Target, a nucleotidyltransferase from Thermoprotei: MPYNLKQLAEAIENLRSIGFDGVIVGSTTLHLALKRGELEDDVDLFVTSCSPFMEEDRLREEAHRRGWSVGYTELGTPAVIMNIDGSDIRVELYENIHDFYIPEEVLKLCTRRITVSGTAIHHLAVDCWLILKARRGSEQDLETLLTVKRLVSKHVIRLDHSLMKRVLELYEDDKGYILSRLRSVGLAP

Starting design, a 65-residue minibinder: NRRPRTPAEAQQDRADFQVVMLLGELIKAGRATPEIARGFADVFGELARANPERAREAVVALKAL

The site centered on a helical stretch of the target, acidic at one end (Glu139, Glu143) and basic at the other (Arg150, Lys154), with Leu146, Thr147 and Leu151 offering surface to pack against. Beside it lay the target's Leu34 and a loop carrying Arg36 and Glu40. The binder's first helix spanned both regions, while its second covered the area around target Lys154. All structures and binding effects described here came from prediction, not from laboratory measurement. Each candidate was built on, and compared with, the best design so far, called the reference.

The binder bearing Gln11 to Arg, Glu25 to Tyr and Ile36 to Trp was predicted to underperform the starting reference badly. The original residues had contacted target Glu143 and Leu146, Arg36, and Val156, respectively. The candidate could not be placed reliably on the target, and no single mutation could be blamed.

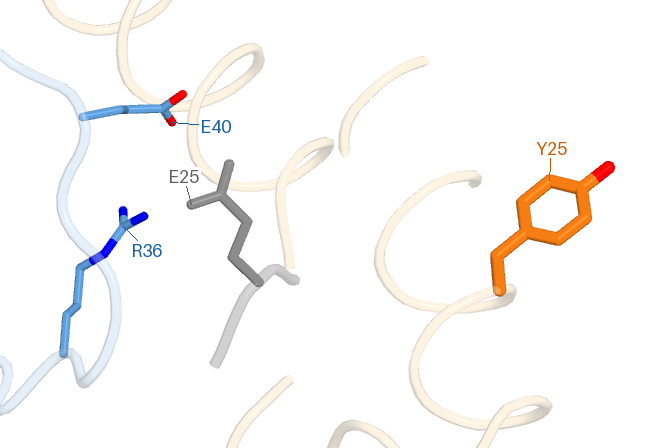
Glu25 to Tyr, overlaid on the earlier pose near target Arg36 and Glu40, with the old side chain gray, the new one orange and target residues blue. Here and below, any dashes link polar atoms that lie close in one sampled model; the text goes by what most predictions agree on, which may be fewer bonds.

Glu25 to Asp alone was computed to be highly unfavorable. The glutamate had formed a salt bridge with target Arg36, and its replacement left no dependable binding pose. Aspartate keeps the charge but is one methylene shorter, which suggested that reach mattered here.

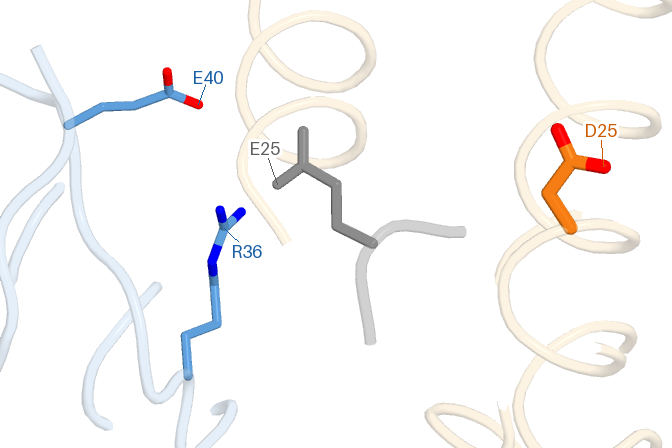
Glu25 to Asp, overlaid on the earlier pose beside target Arg36 and Glu40.

The combination of Arg14 to Ile, Glu25 to Asp and Ile36 to Ser was modelled as strongly affinity-reducing. It removed the arginine that had paired with target Glu139 and Glu143 and the hydrophobic side chain against target Val156. The resulting pose was uncertain, and Asp25 by itself might have accounted for the loss.

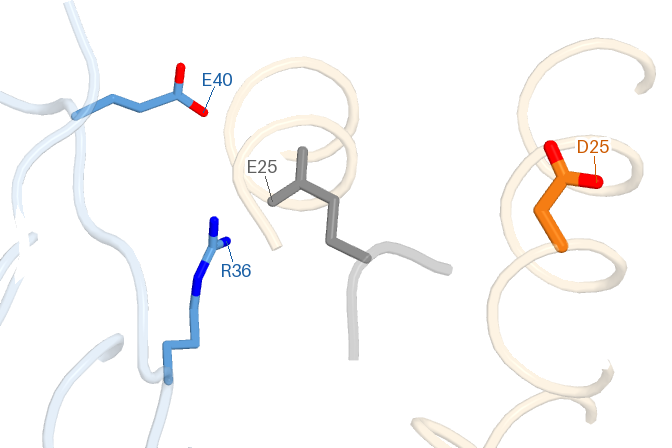
The Glu25 to Asp mutation of this candidate, superimposed on the earlier pose with target Arg36 and Glu40.

Had the binder taken on Gly39 to Asp, the expected result would have been a large loss of binding. Gly39 had only grazed target Lys154. An acid beside that lysine might seem attractive, but no trustworthy complex emerged. Possibly a carboxylate fitted poorly so close to the binder's own Asp42.

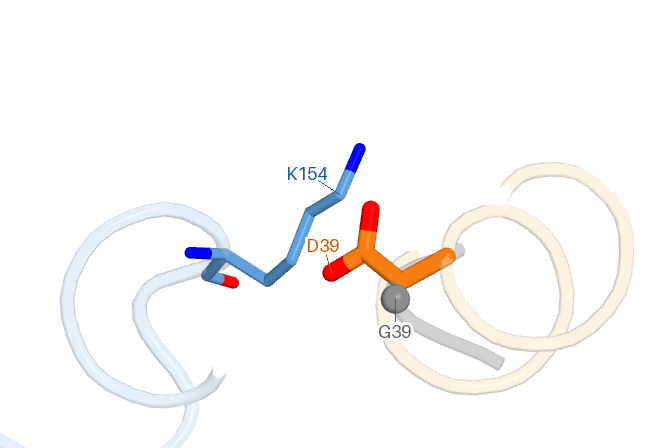
Gly39 to Asp next to target Lys154.

The candidate carrying Asp42 to Tyr fell far below the reference in predicted binding. Asp42 had rested against target Lys154 and formed a salt bridge with it. A bulky, neutral ring cannot supply that charge pairing, a plausible cause, although the new geometry was too uncertain to interpret.

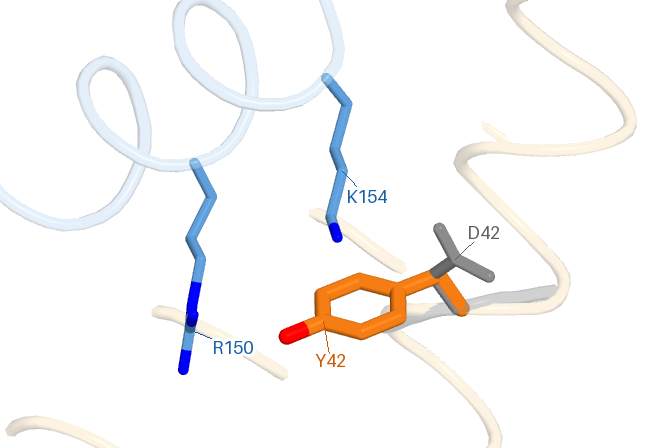
Asp42 to Tyr, laid onto the earlier pose near target Arg150 and Lys154.

Together, Gln11 to Asn, Gln12 to Leu and Ala15 to Asn were very unfavorable in the prediction. Asn11 lost the glutamine's hydrogen bond to the target's Glu139 backbone and its packing against Glu143 and Leu146, while Leu12 made no lasting contact. Asn15 still met target Leu146 and hydrogen-bonded to Thr147, but no longer packed against that threonine. Binder Gln18 gained a hydrogen bond to Thr147 too, and binder Arg14 stopped packing against Glu143. The polar contacts apparently did not make up for the lost packing.

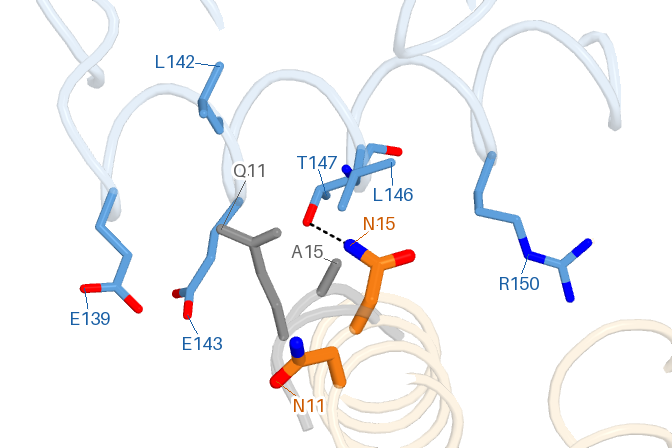
Ala15 to Asn and Gln11 to Asn with target Glu139, Glu143, Leu146 and Thr147.

Gln11 to Leu was predicted to be affinity-enhancing. Leucine gave up the hydrogen bond to the target's Glu139 backbone but stayed against Glu143 and Leu146, and binder Gln18 settled onto target Thr147. The hydrogen bond thus seemed dispensable, and a nonpolar side chain probably suited Leu146 and the aliphatic part of Glu143 better. The Leu11 design became the reference.

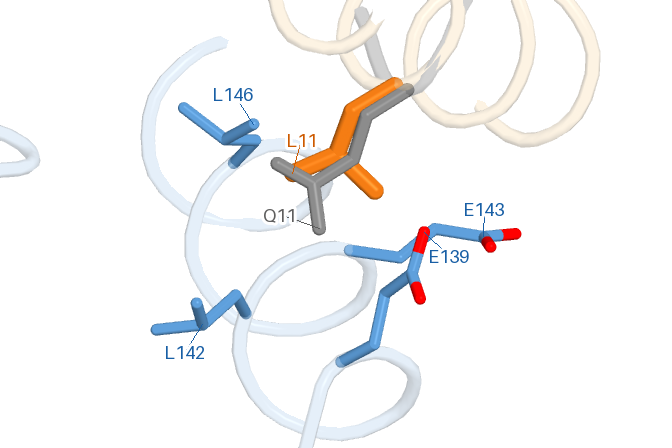
Gln11 to Leu among target Glu139, Leu142, Glu143 and Leu146.

Adding Arg14 to Asn, Leu22 to Tyr and Leu26 to Glu left expected binding about the same. Asn14 kept contact with target Glu143, but a hydrogen bond replaced the salt bridges. Where Leu22 had touched only target Leu34, Tyr22 also reached the target's Leu30, His31, Arg36 and Thr147, hydrogen-bonding to His31. Glu26 held on to target Arg36 but left Leu34. Binder Arg31 lost its hydrogen bond to the target's Lys35 backbone, and binder Ile36 left target Val156. Gains and losses may have cancelled, and the reference stood.

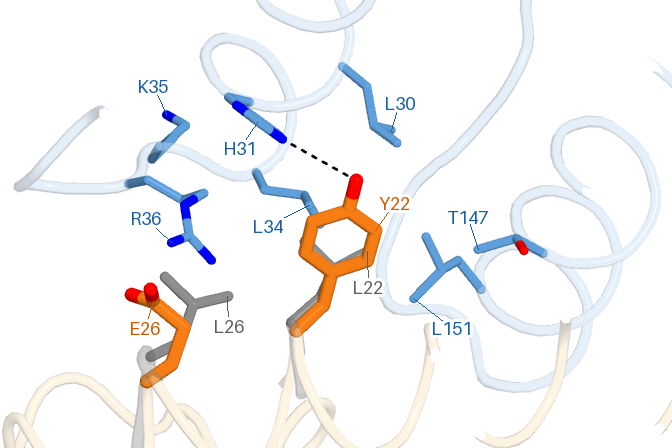
Leu22 to Tyr and Leu26 to Glu with target Leu30, His31, Leu34, Arg36 and Thr147.

The binder with Asp16 to Glu, Glu25 to Asp and Arg31 to Lys was computed to perform far worse than the reference. The old residues had engaged the target's Arg150, Arg36 and Lys35 backbone, respectively. Every charge was preserved, yet no reliable pose remained. Since Asp25 had been damaging alone, little could be concluded about the other two mutations.

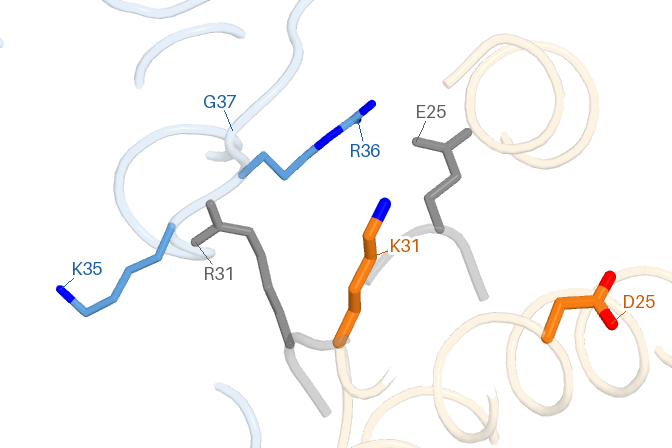
Glu25 to Asp and Arg31 to Lys, overlaid on the earlier pose by target Lys35, Arg36 and Gly37.

Against this target, Gln12 to Arg, Ala15 to Arg and Leu23 to Phe were modelled as severely unfavorable. Gln12 had skimmed target Leu146 and Arg150, Ala15 had sat on Leu146 and Thr147, and Leu23 on Leu151 and Val156. The candidate's placement was unresolved, so crowding at position 15 and repulsion from target Arg150 remained only possibilities.

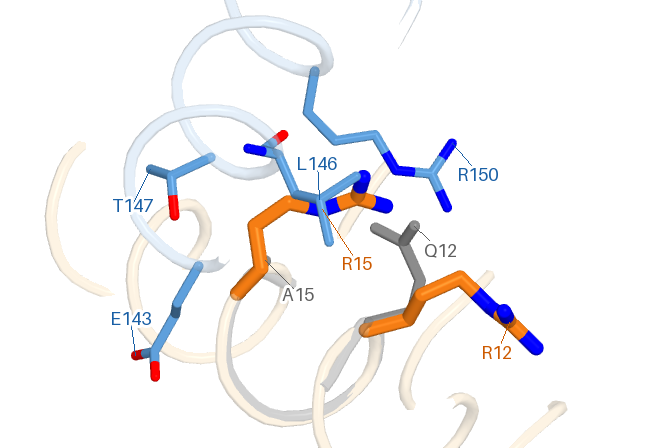
Ala15 to Arg and Gln12 to Arg, superimposed on the earlier pose with target Glu143, Leu146, Thr147 and Arg150.

The prediction marked Gln12 to Leu, Arg14 to Asn and Asp42 to Leu as sharply affinity-reducing. These mutations removed the charges that had paired with target Glu139 and Glu143 at one end of the site and Lys154 at the other. Weakening both ends may have been too much, though there was no credible pose in which to check this.

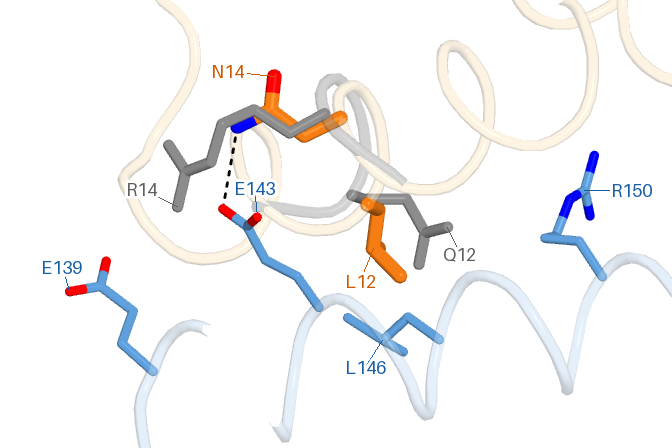
Arg14 to Asn and Gln12 to Leu near target Glu139, Glu143, Leu146 and Arg150.

Taking on Leu26 to Trp brought a large predicted loss of binding. Leucine had lain against target Leu34 and Arg36. Tryptophan met target Leu34 and Lys35 and hydrogen-bonded to the Leu34 backbone, but left Arg36. Farther away, binder Gln18 parted from target Thr147, and binder Glu35 from target His155, suggesting that the large ring disturbed the wider fit.

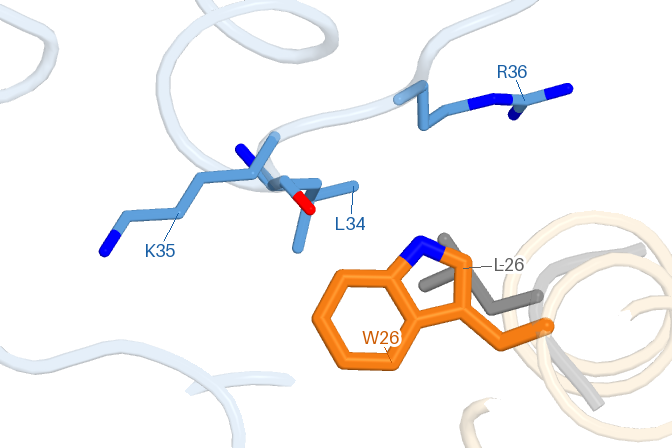
Leu26 to Trp beside target Leu34, Lys35 and Arg36.

The candidate bearing Gly45 to Pro greatly underperformed the reference in the modelling. Gly45 had made no consistent contact with the target, so lost contacts offered no direct explanation, and the variant could not be positioned with confidence. Proline lacks the backbone NH that a helix needs and probably distorted the binder's second helix.

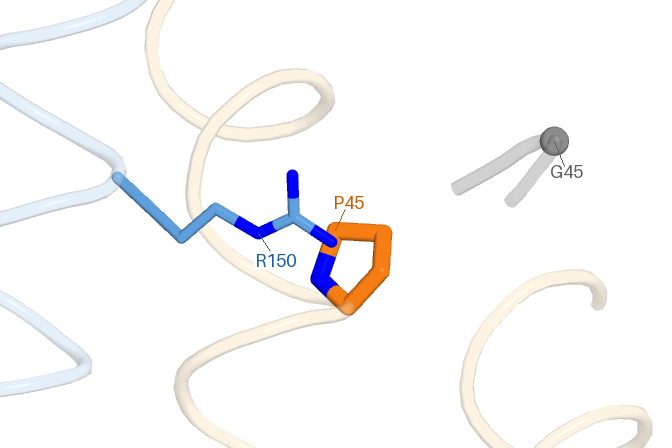
Gly45 to Pro, laid onto the earlier pose with target Arg150.

Ala15 to Val, Gln18 to Ile and Leu23 to Met were jointly unfavorable for computed binding, though less drastically. Val15 kept target Leu146 but lost Thr147, Ile18 touched Glu143 instead of Thr147, and Met23 kept Leu151 but lost Val156. The salt bridge from binder Arg14 to target Glu139 also disappeared. Added hydrophobic bulk seemed to have loosened the fit, with no one mutation isolated.

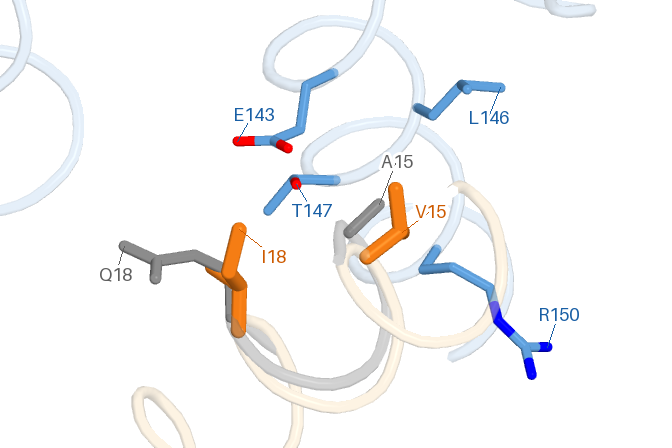
Ala15 to Val and Gln18 to Ile with target Glu143, Leu146, Thr147 and Arg150.

Gln18 to Glu was predicted to be heavily affinity-reducing. Glutamine had leaned on target Thr147, whereas glutamate found no stable partner. The binder shifted, and its Ile36 came away from target Val156. Because the two side chains are nearly the same size, the new charge was the likely cause.

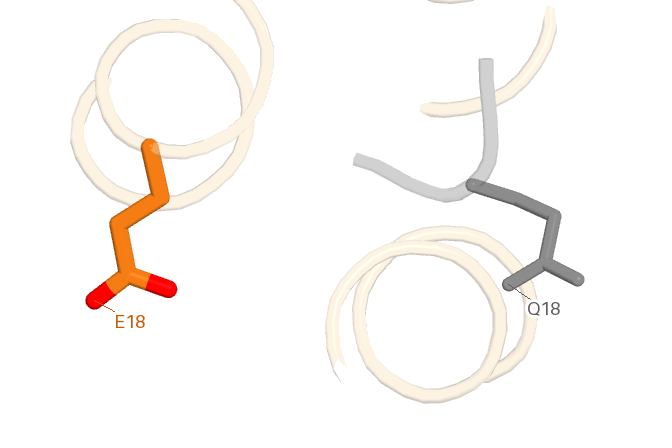
Gln18 to Glu, with the old binder laid onto the new pose and no target residue near enough to draw.

With Leu26 to Gln, Gly39 to Ala and Asp42 to Glu, the expected result was an improvement in binding. Gln26 retained target Arg36 while releasing Leu34. Ala39 packed against target Lys154, which glycine had scarcely reached, and Glu42 preserved both the packing and the salt bridge to that lysine. Binder Gln18, Leu23 and Arg31 lost their respective contacts with target Thr147, Val156 and Lys35. A snugger fit around Lys154 and the greater helix propensity of alanine and glutamate may have outweighed those losses, but the mutations were not tested separately. All three were carried forward.

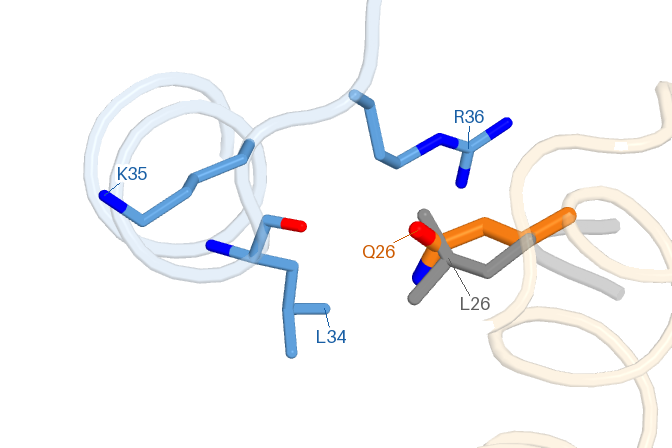
Leu26 to Gln near target Leu34, Lys35 and Arg36.

The best design combined Leu11, Gln26, Ala39 and Glu42, had a confidently modelled interface, and was predicted to bind far better than the start: NRRPRTPAEALQDRADFQVVMLLGEQIKAGRATPEIARAFAEVFGELARANPERAREAVVALKAL

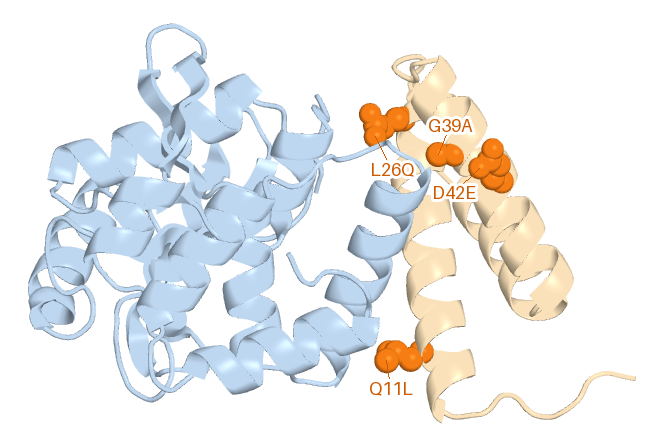
The final complex, with the target pale blue, the binder pale orange and side chains that differ from the start as orange spheres.

Overall, the predictions favored a nonpolar strip flanked by matched charges. On the binder's first helix, Leu11, a small Ala15, Val19 and Leu23 covered the target from Glu143 to Leu151, and Leu22 met target Leu34. Leucine at position 11 was the only gain traced to a single mutation. Binder Arg14 paired with target Glu139 and Glu143, binder Asp16 with target Arg150, and binder Glu25, apparently needing its full length, with target Arg36. Position 26 did best with a moderate-sized side chain that stayed against that same arginine. On the second helix, Ala39, Glu42, Val43 and Glu46 surrounded target Lys154 with small nonpolar groups and acids, and Glu46 also reached Arg150. The predictions disfavored shortening Glu25, acids at binder positions 18 or 39, tryptophan at 26, replacing the acid at 42 with a bulky neutral residue, and proline within the second helix. Every candidate that enlarged Ala15 also fared worse, although each carried other mutations as well.